# Designing a minibinder for a bacterial mercury-binding protein

A loop cysteine, with a second cysteine close by in the adjoining helix, marks this site on the bacterial periplasmic mercury ion-binding protein. The design set against it is an 84-residue helical minibinder. Every structure and outcome here is a computed estimate, presumably reasonable but never measured.

Target sequence: MKKLVALVALVTLTSPLWAATQTVTLSVPDMNCAACPITVKKALTKVSGVSKTEVNLDRREAKVTFDDAKTSVDALRLATKDAGYPATLVGAVK

Starting binder: SNSEYQEAVIDIILKIMHSIEKILPEGKASKKELLIMLAITLALRKIIKRNKKHASDENREYFEDLEKAAKALEKEIRKRIKNQ

This is the structural model for those sequences.
Amino acid sequence: MKKLVALVALVTLTSPLWAATQTVTLSVPDMNCAACPITVKKALTKVSGVSKTEVNLDRREAKVTFDDAKTSVDALRLATKDAGYPATLVGAVK
Amino acid sequence: SNSEYQEAVIDIILKIMHSIEKILPEGKASKKELLIMLAITLALRKIIKRNKKHASDENREYFEDLEKAAKALEKEIRKRIKNQ
Repeated sequence: MKKLVALVALVTLTSPLWAATQTVTLSVPDMNCAACPITVKKALTKVSGVSKTEVNLDRREAKVTFDDAKTSVDALRLATKDAGYPATLVGAVK
Repeated sequence: SNSEYQEAVIDIILKIMHSIEKILPEGKASKKELLIMLAITLALRKIIKRNKKHASDENREYFEDLEKAAKALEKEIRKRIKNQ
């Protein structure tokens, strides 16, 4: 029993309580060419903490999955802005 | 490293394609200029295909996307040449 309590304490001390995977959608209105989505995807994927980037040219949107302990929406938006594709967070009131 | 080389190739191809895609909608390109753009685009398709075969899994996805984009660009240039 004492060893089990020690193991549980060790796991709780080493577990990252703040690590959460988030998925957001960015509107990228300047994405208007065949090569545009590739540049946007590359810029977003290079951000540390991004695990998935899905870009839709027809909707002019990028869906980004990331670790919110490593990066943020503001960092994602900065990356696309620096690549020449200013982006805004798609928000909806429901 | 090999991955860094491939990333540089991707960036160069993107810059060339963006340059063509910026000029093409303006409608000011002469037929001679369109033929040059077509030749460049065909060369890019060959480069993309060769690099895709030897690319890392991550970079292979970029070369696949580039291949699709280059085919779309070629189609648009050929359409413009035909329409003069």

Binder helices 1 and 3 face the target's C33 and A34 and the helix that follows, which carries A35, C36, I38, T39, K41 and K42. Each mutant is made from, and compared with, the best design so far, called the baseline.

## 1. E7D, M17W, E61W

What happens when E7D shortens an acid in helix 1, while M17W and E61W add tryptophans to helices 1 and 3?

Result: The mutant ranks far worse, and the starting design remains the baseline. Originally, binder E7 grazes target K42 and K46, M17 rests against target A35, and E61 forms a salt bridge with target K41. The mutant cannot be placed reliably. Crowding at A35 and a lost charge pair are both plausible causes.

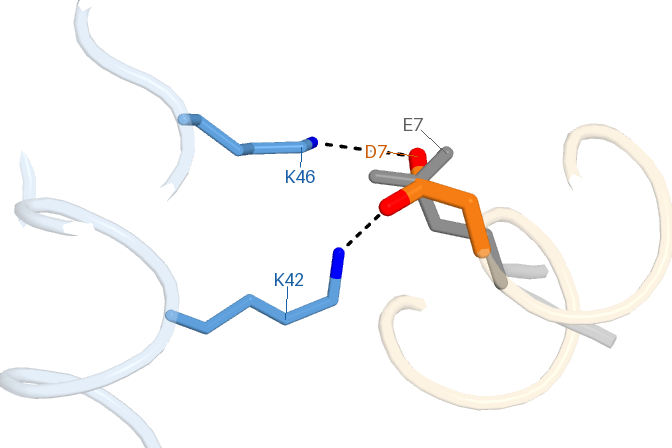
E7D is shown with the old side chain in gray, the new one in orange, and target K42 and K46 in blue. In every panel, a dashed line is a polar contact in that particular model; the description keeps to bonds found in a majority of the models.

## 2. Y62F

Does it matter if Y62F removes a hydroxyl group from helix 3?

Result: Predicted affinity is about the same, so the mutation is not kept. Both rings lie against target K41 and K42, and binder E21 gains a packing contact with target A34. Lysine has a long hydrocarbon stem, which may explain why the ring serves equally well without its hydroxyl.

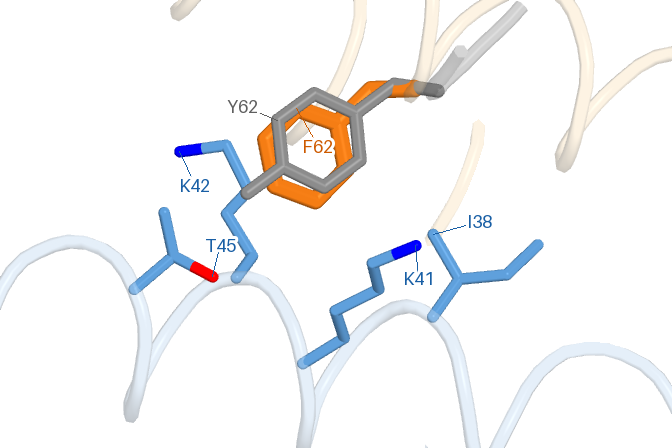
Y62F is shown with target I38, K41, K42 and T45.

## 3. I10R, H18Y, Y62R

How does the binder fare with I10R and H18Y in helix 1 and Y62R in helix 3?

Result: It scores far below the baseline and is dropped. Binder I10 had touched target K42, Y62 had touched target K41 and K42, and H18 had met target A35 and C36 while hydrogen bonding to T39. No dependable complex emerges. Arginines facing lysines probably repel them, though the larger ring at position 18 could also contribute.

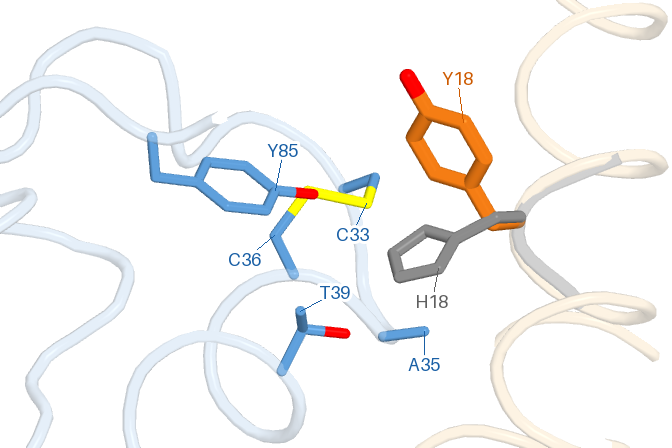
H18Y is laid onto the earlier design's pose, beside target C33, A35, C36, T39 and Y85.

## 4. I12T, E21Q, Y62D

What follows from combining I12T and E21Q in helix 1 with Y62D in helix 3?

Result: This is a poorer predicted binder, and the baseline stands. Binder position 12 has no lasting target contact in either form. Q21 still touches target C33 but lacks E21's hydrogen bonds to the backbone of target A34 and A35, where a carboxylate is probably the better acceptor. Binder D62 adds a salt bridge to target K42 but gives up the ring's contact with K41. Either loss could matter.

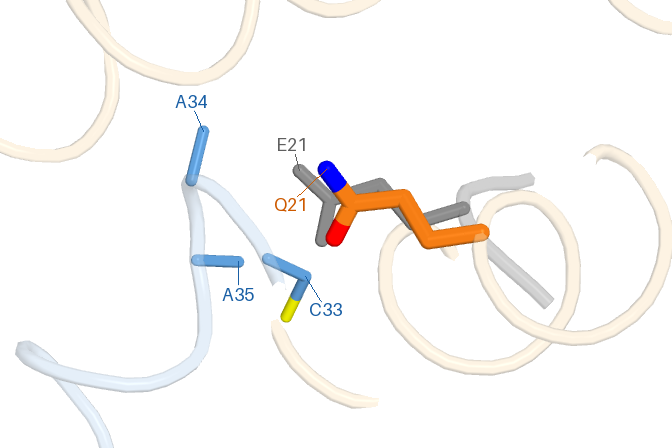
E21Q is shown with target C33, A34 and A35.

## 5. L66K

What does L66K do by giving a helix 3 position a positive charge?

Result: Predicted affinity falls sharply, so leucine stays. Binder L66 sits against target I38, and with lysine the binder has no convincing placement. A charge that needs water is likely a costly replacement in this hydrophobic contact.

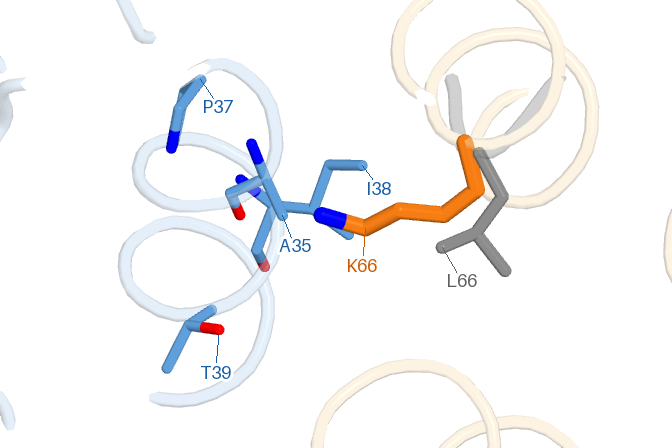
L66K is laid onto the earlier design's pose, near target A35, P37, I38 and T39.

## 6. E7D, E21D, A69E

What if E7D and E21D shorten acids in helix 1 and A69E adds one to helix 3?

Result: The predicted effect is strongly negative, and none is kept. In the baseline, E7 brushes the target's lysines, E21 reaches the backbone of target A34 and A35, and A69 touches target A34. The mutant's pose is uncertain. Aspartate may fall short of that backbone, or glutamate may not fit where alanine did.

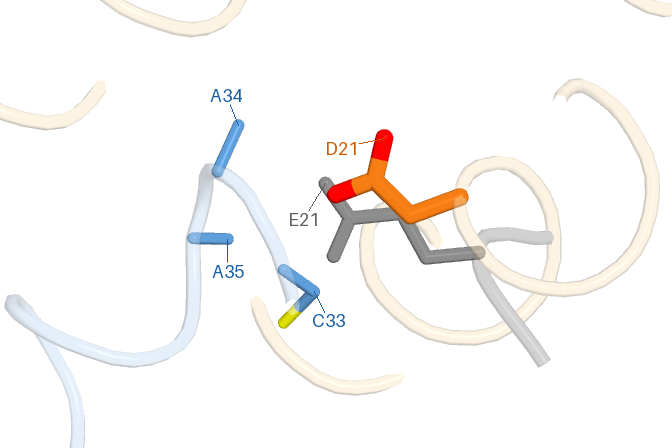
E21D is shown with target C33, A34 and A35.

## 7. Y62F, D65L, L66F

How does a more hydrophobic helix 3, with Y62F, D65L and L66F, compare?

Result: It ranks about level with the baseline, which is retained. Binder L65 loses aspartate's salt bridge to target K41 but contacts target I38, K41 and V55. Binder F62 now reaches target I38, and F66 keeps that contact. Elsewhere, binder L14 and E21 gain packing against target T39 and A35 respectively, while I10 leaves target K42. The gains and losses seem to cancel.

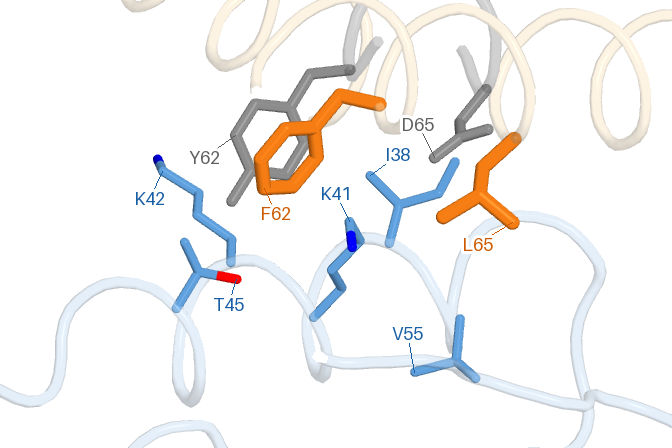
Y62F and D65L are shown with target I38, K41, K42, T45 and V55.

## 8. H18I

What comes of H18I, which swaps a polar ring in helix 1 for a branched hydrocarbon?

Result: The mutant ranks better and becomes the baseline. Histidine had contacted target A35 and C36 and hydrogen bonded to T39, whereas isoleucine nestles against target C33 and A35. Binder L14 and A69 also gain contact with target A35, and E21 packs against target A34. A closer nonpolar fit appears to outweigh the lost hydrogen bond.

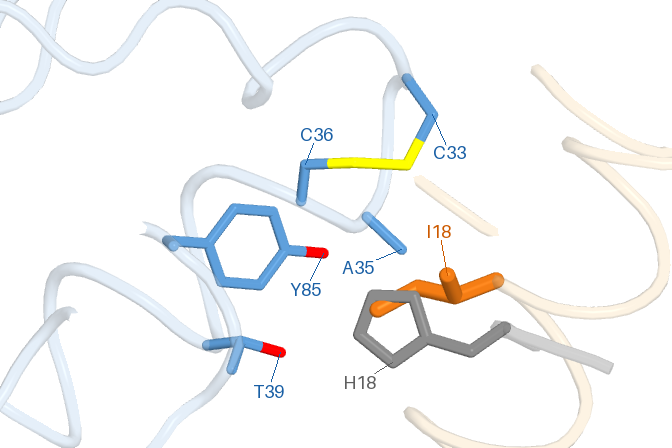
H18I is shown with target C33, A35, C36, T39 and Y85.

## 9. Y62F

With I18 in place, what is the effect of Y62F?

Result: The ranking hardly moves, and tyrosine stays. In this baseline Y62 leans on target K42, while F62 touches both K41 and K42. The extra contact brings no clear predicted benefit, and the hydroxyl again looks dispensable.

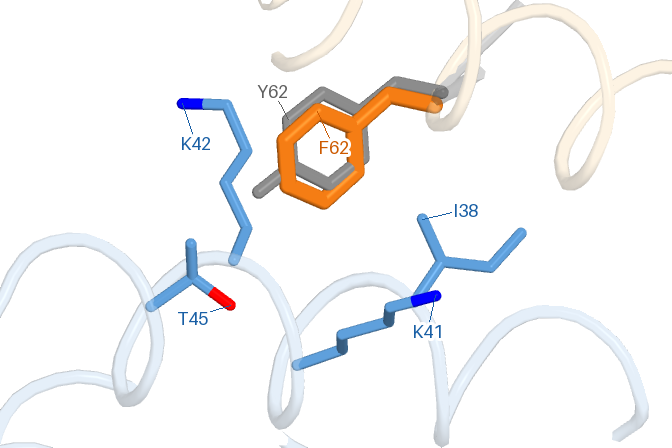
Y62F is shown beside target I38, K41, K42 and T45.

## 10. L14F

How does helix 1 respond to the aromatic ring of L14F?

Result: The mutant is a much poorer predicted binder and is set aside. Binder L14 fits against target A35 and I38, but with phenylalanine no trustworthy complex is found. Since both side chains are hydrophobic, size or shape is the likely problem.

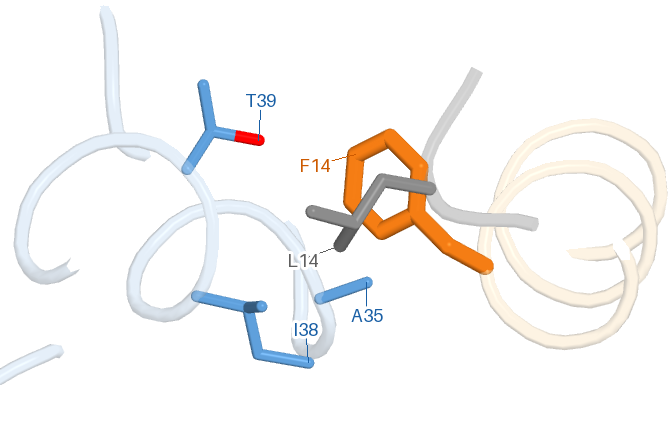
L14F is shown with target A35, I38 and T39.

## 11. L14S, M17W, E21I

What happens when helix 1 takes L14S, M17W and E21I together?

Result: Predicted affinity falls steeply, leaving the baseline unchanged. Binder L14 and M17 had both met target A35, and E21 had hydrogen bonded to the backbone of target A34 and A35. The new contacts cannot be determined. Serine offers less nonpolar surface, tryptophan adds bulk, and isoleucine's side chain cannot hydrogen bond, so any of them might be responsible.

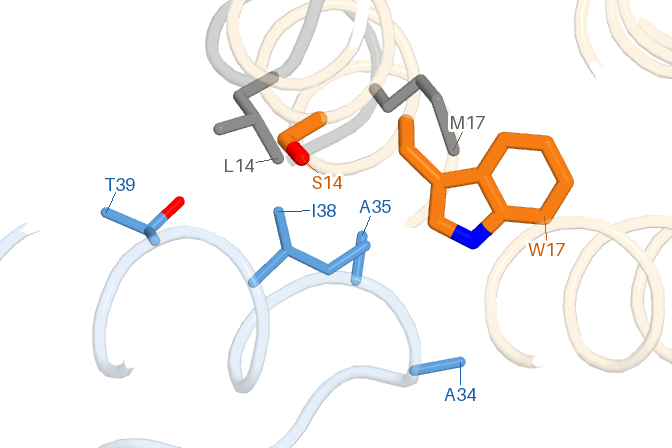
L14S and M17W are shown with target A34, A35, I38 and T39.

## 12. I12T

What does the more polar side chain of I12T do on its own in helix 1?

Result: The predicted effect is roughly neutral, and it is not adopted. Neither residue holds a contact with the target, although binder I18 loses its touch on target C33. This suggests that E21Q, Y62D or both caused the decline in mutant 4.

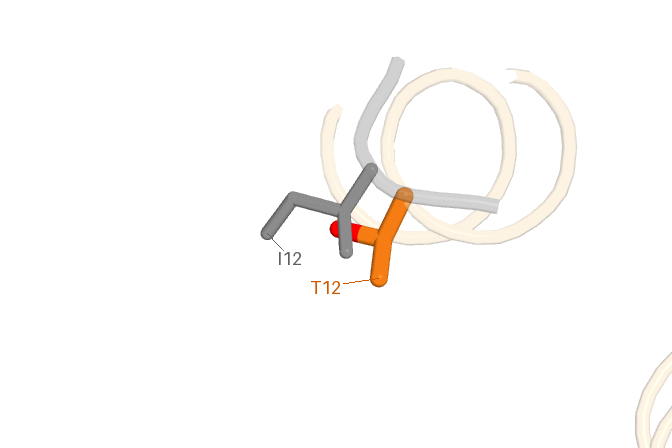
I12T is shown with no target residue close enough to draw.

## 13. A69F

What if A69F replaces a small side chain in helix 3 with a large one?

Result: The mutant scores far below the baseline, so alanine stays. Like A69, F69 touches target A34 and A35, but binder L14 and M17 both lose contact with A35. The ring may act as a wedge that holds helix 1 away from the target.

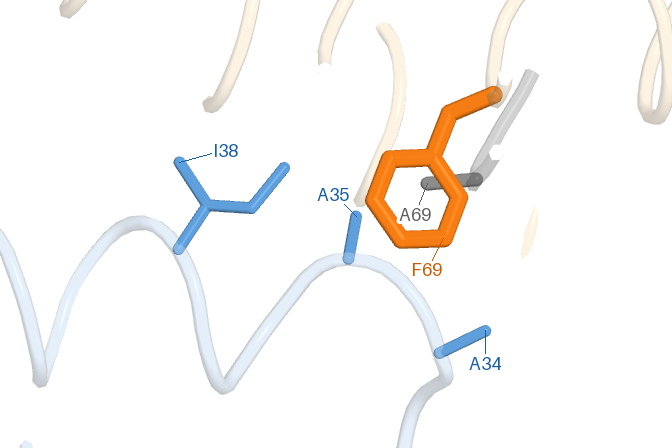
A69F is shown with target A34, A35 and I38.

## 14. L66R

How does arginine fare in helix 3, in L66R?

Result: It ranks far worse and is rejected. Leucine's contact with target I38 gives way to a complex that cannot be modelled with confidence. Lysine behaved similarly, while phenylalanine was tolerated within mutant 7, so binder position 66 appears to need a hydrophobic residue.

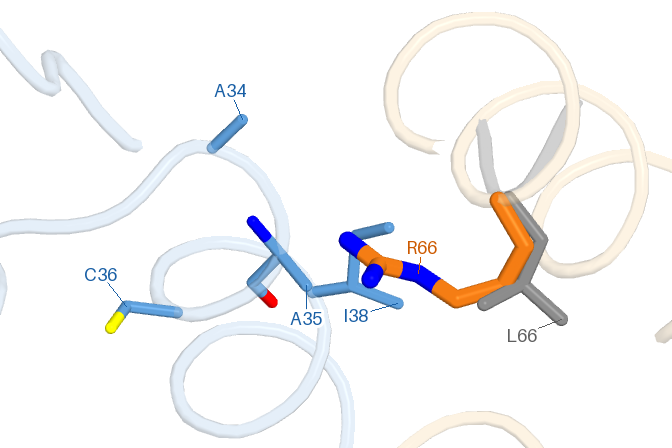
L66R is laid onto the earlier design's pose, near target A34, A35, C36 and I38.

## 15. M17F

What is the effect of M17F, which trades a flexible chain in helix 1 for a rigid ring?

Result: Predicted affinity falls a long way, and methionine is retained. Binder M17 settles against target A35, which F17 only skims. Methionine can probably bend to fit where a ring cannot. That agrees with both M17W mutants, although they carried other mutations too.

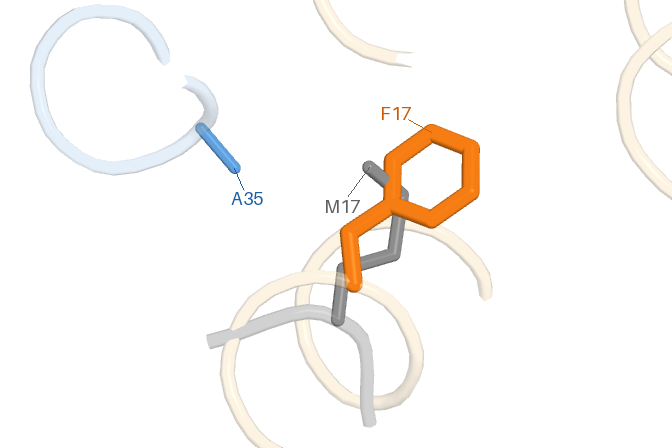
M17F is shown with target A35.

## 16. K32R

Does exchanging one basic residue for another in binder helix 2, K32R, change anything?

Result: The mutant scores about the same and is not carried forward. Neither side chain stays in contact with the target. A salt bridge between binder E7 and target K46 disappears, for no reason evident in the contacts and at little predicted cost.

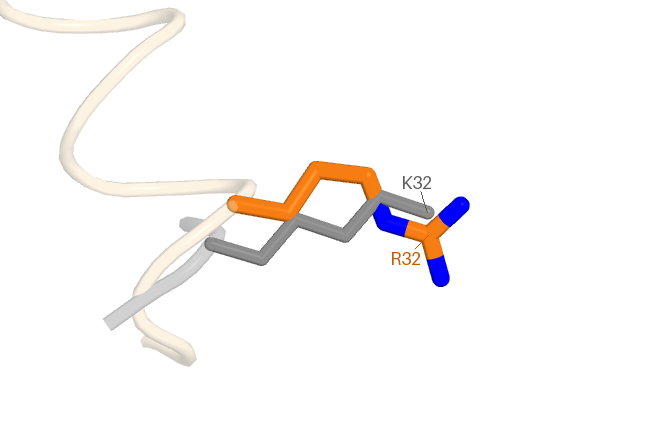
K32R is shown with no target residue near enough to draw.

## 17. I18F, E21Q, D65V

How do I18F and E21Q in helix 1 combine with D65V in helix 3?

Result: They make a far poorer predicted binder, and the baseline holds. Binder I18 had fitted against target C33 and A35, E21 had hydrogen bonded to the nearby target backbone, and D65 had paired with target K41. No reliable pose remains. Added bulk, weaker hydrogen bonding and a missing salt bridge are possible causes that cannot be separated here.

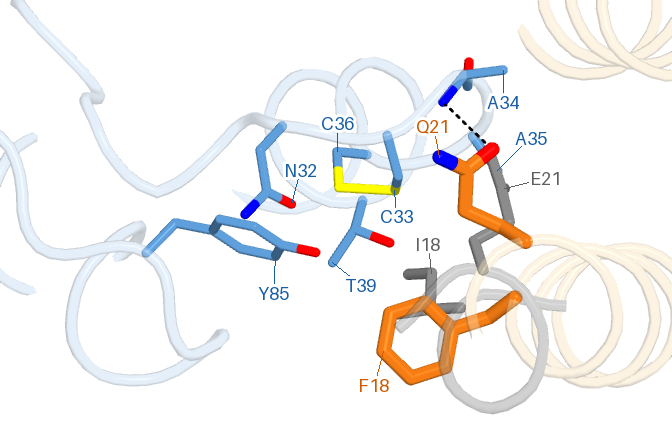
E21Q and I18F are shown with target N32, C33, A34, A35, C36, T39 and Y85.

## 18. E7S, Y62F, A72V

What happens with E7S in helix 1 plus Y62F and A72V in helix 3?

Result: Predicted affinity rises, and all three mutations enter the baseline. Binder S7 hydrogen bonds to target K42, replacing glutamate's salt bridge to K46. F62 spreads from target K42 to K41 and T45 as well, and V72 rests against target A34, which alanine scarcely reached. Y62F alone was neutral, so the gain probably involves E7S, A72V or the combination.

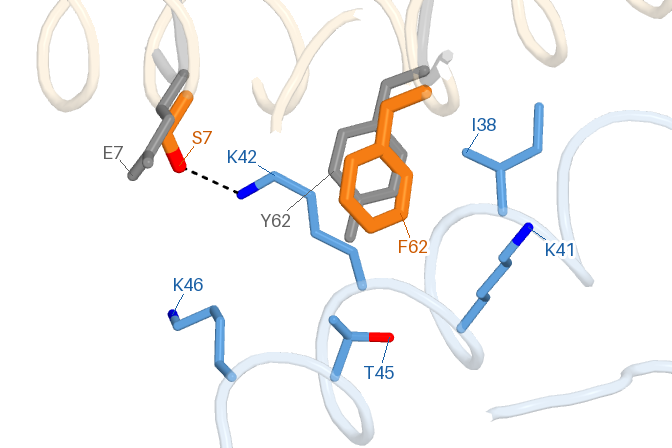
Y62F and E7S are shown with target I38, K41, K42, T45 and K46.

## The resulting design

The best design overall is mutant 18, which carries E7S, H18I, Y62F and A72V. It ranks far better than the start, and its interface is predicted with confidence.

Final binder: SNSEYQSAVIDIILKIMISIEKILPEGKASKKELLIMLAITLALRKIIKRNKKHASDENREFFEDLEKAAKVLEKEIRKRIKNQ

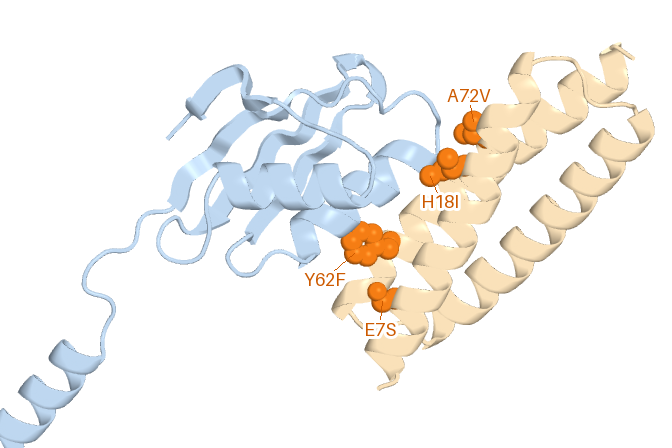
The whole final complex is shown with the target in pale blue, the binder in pale orange, and side chains that differ from the start as orange spheres.

## What does this target want from a binder?

The predictions favor a close, mostly aliphatic fit around target C33, A34, A35 and I38. On the binder, that means leucine at 14, flexible methionine at 17, isoleucine at 18, a hydrophobic residue at 66 and small alanine at 69. Valine at 72 extends this surface, though its own effect is not isolated.

Around that core, the favored design uses E21 to hydrogen bond to the backbone of target A34 and A35. Every mutant that replaces it ranks worse, though always with other mutations present. Binder D11 pairs with target K42, and binder E61 and D65 with target K41, while an aromatic ring at 62 lies along both lysines. Binder S7 and I10 also meet target K42, and binder K22 hydrogen bonds to target N32.

The predictions disfavor aromatic bulk at binder positions 14, 17 and 69 and positive charge at 66. Large rings at 18 and arginines facing the target's lysines are also suspect, on the weaker evidence of combined mutations.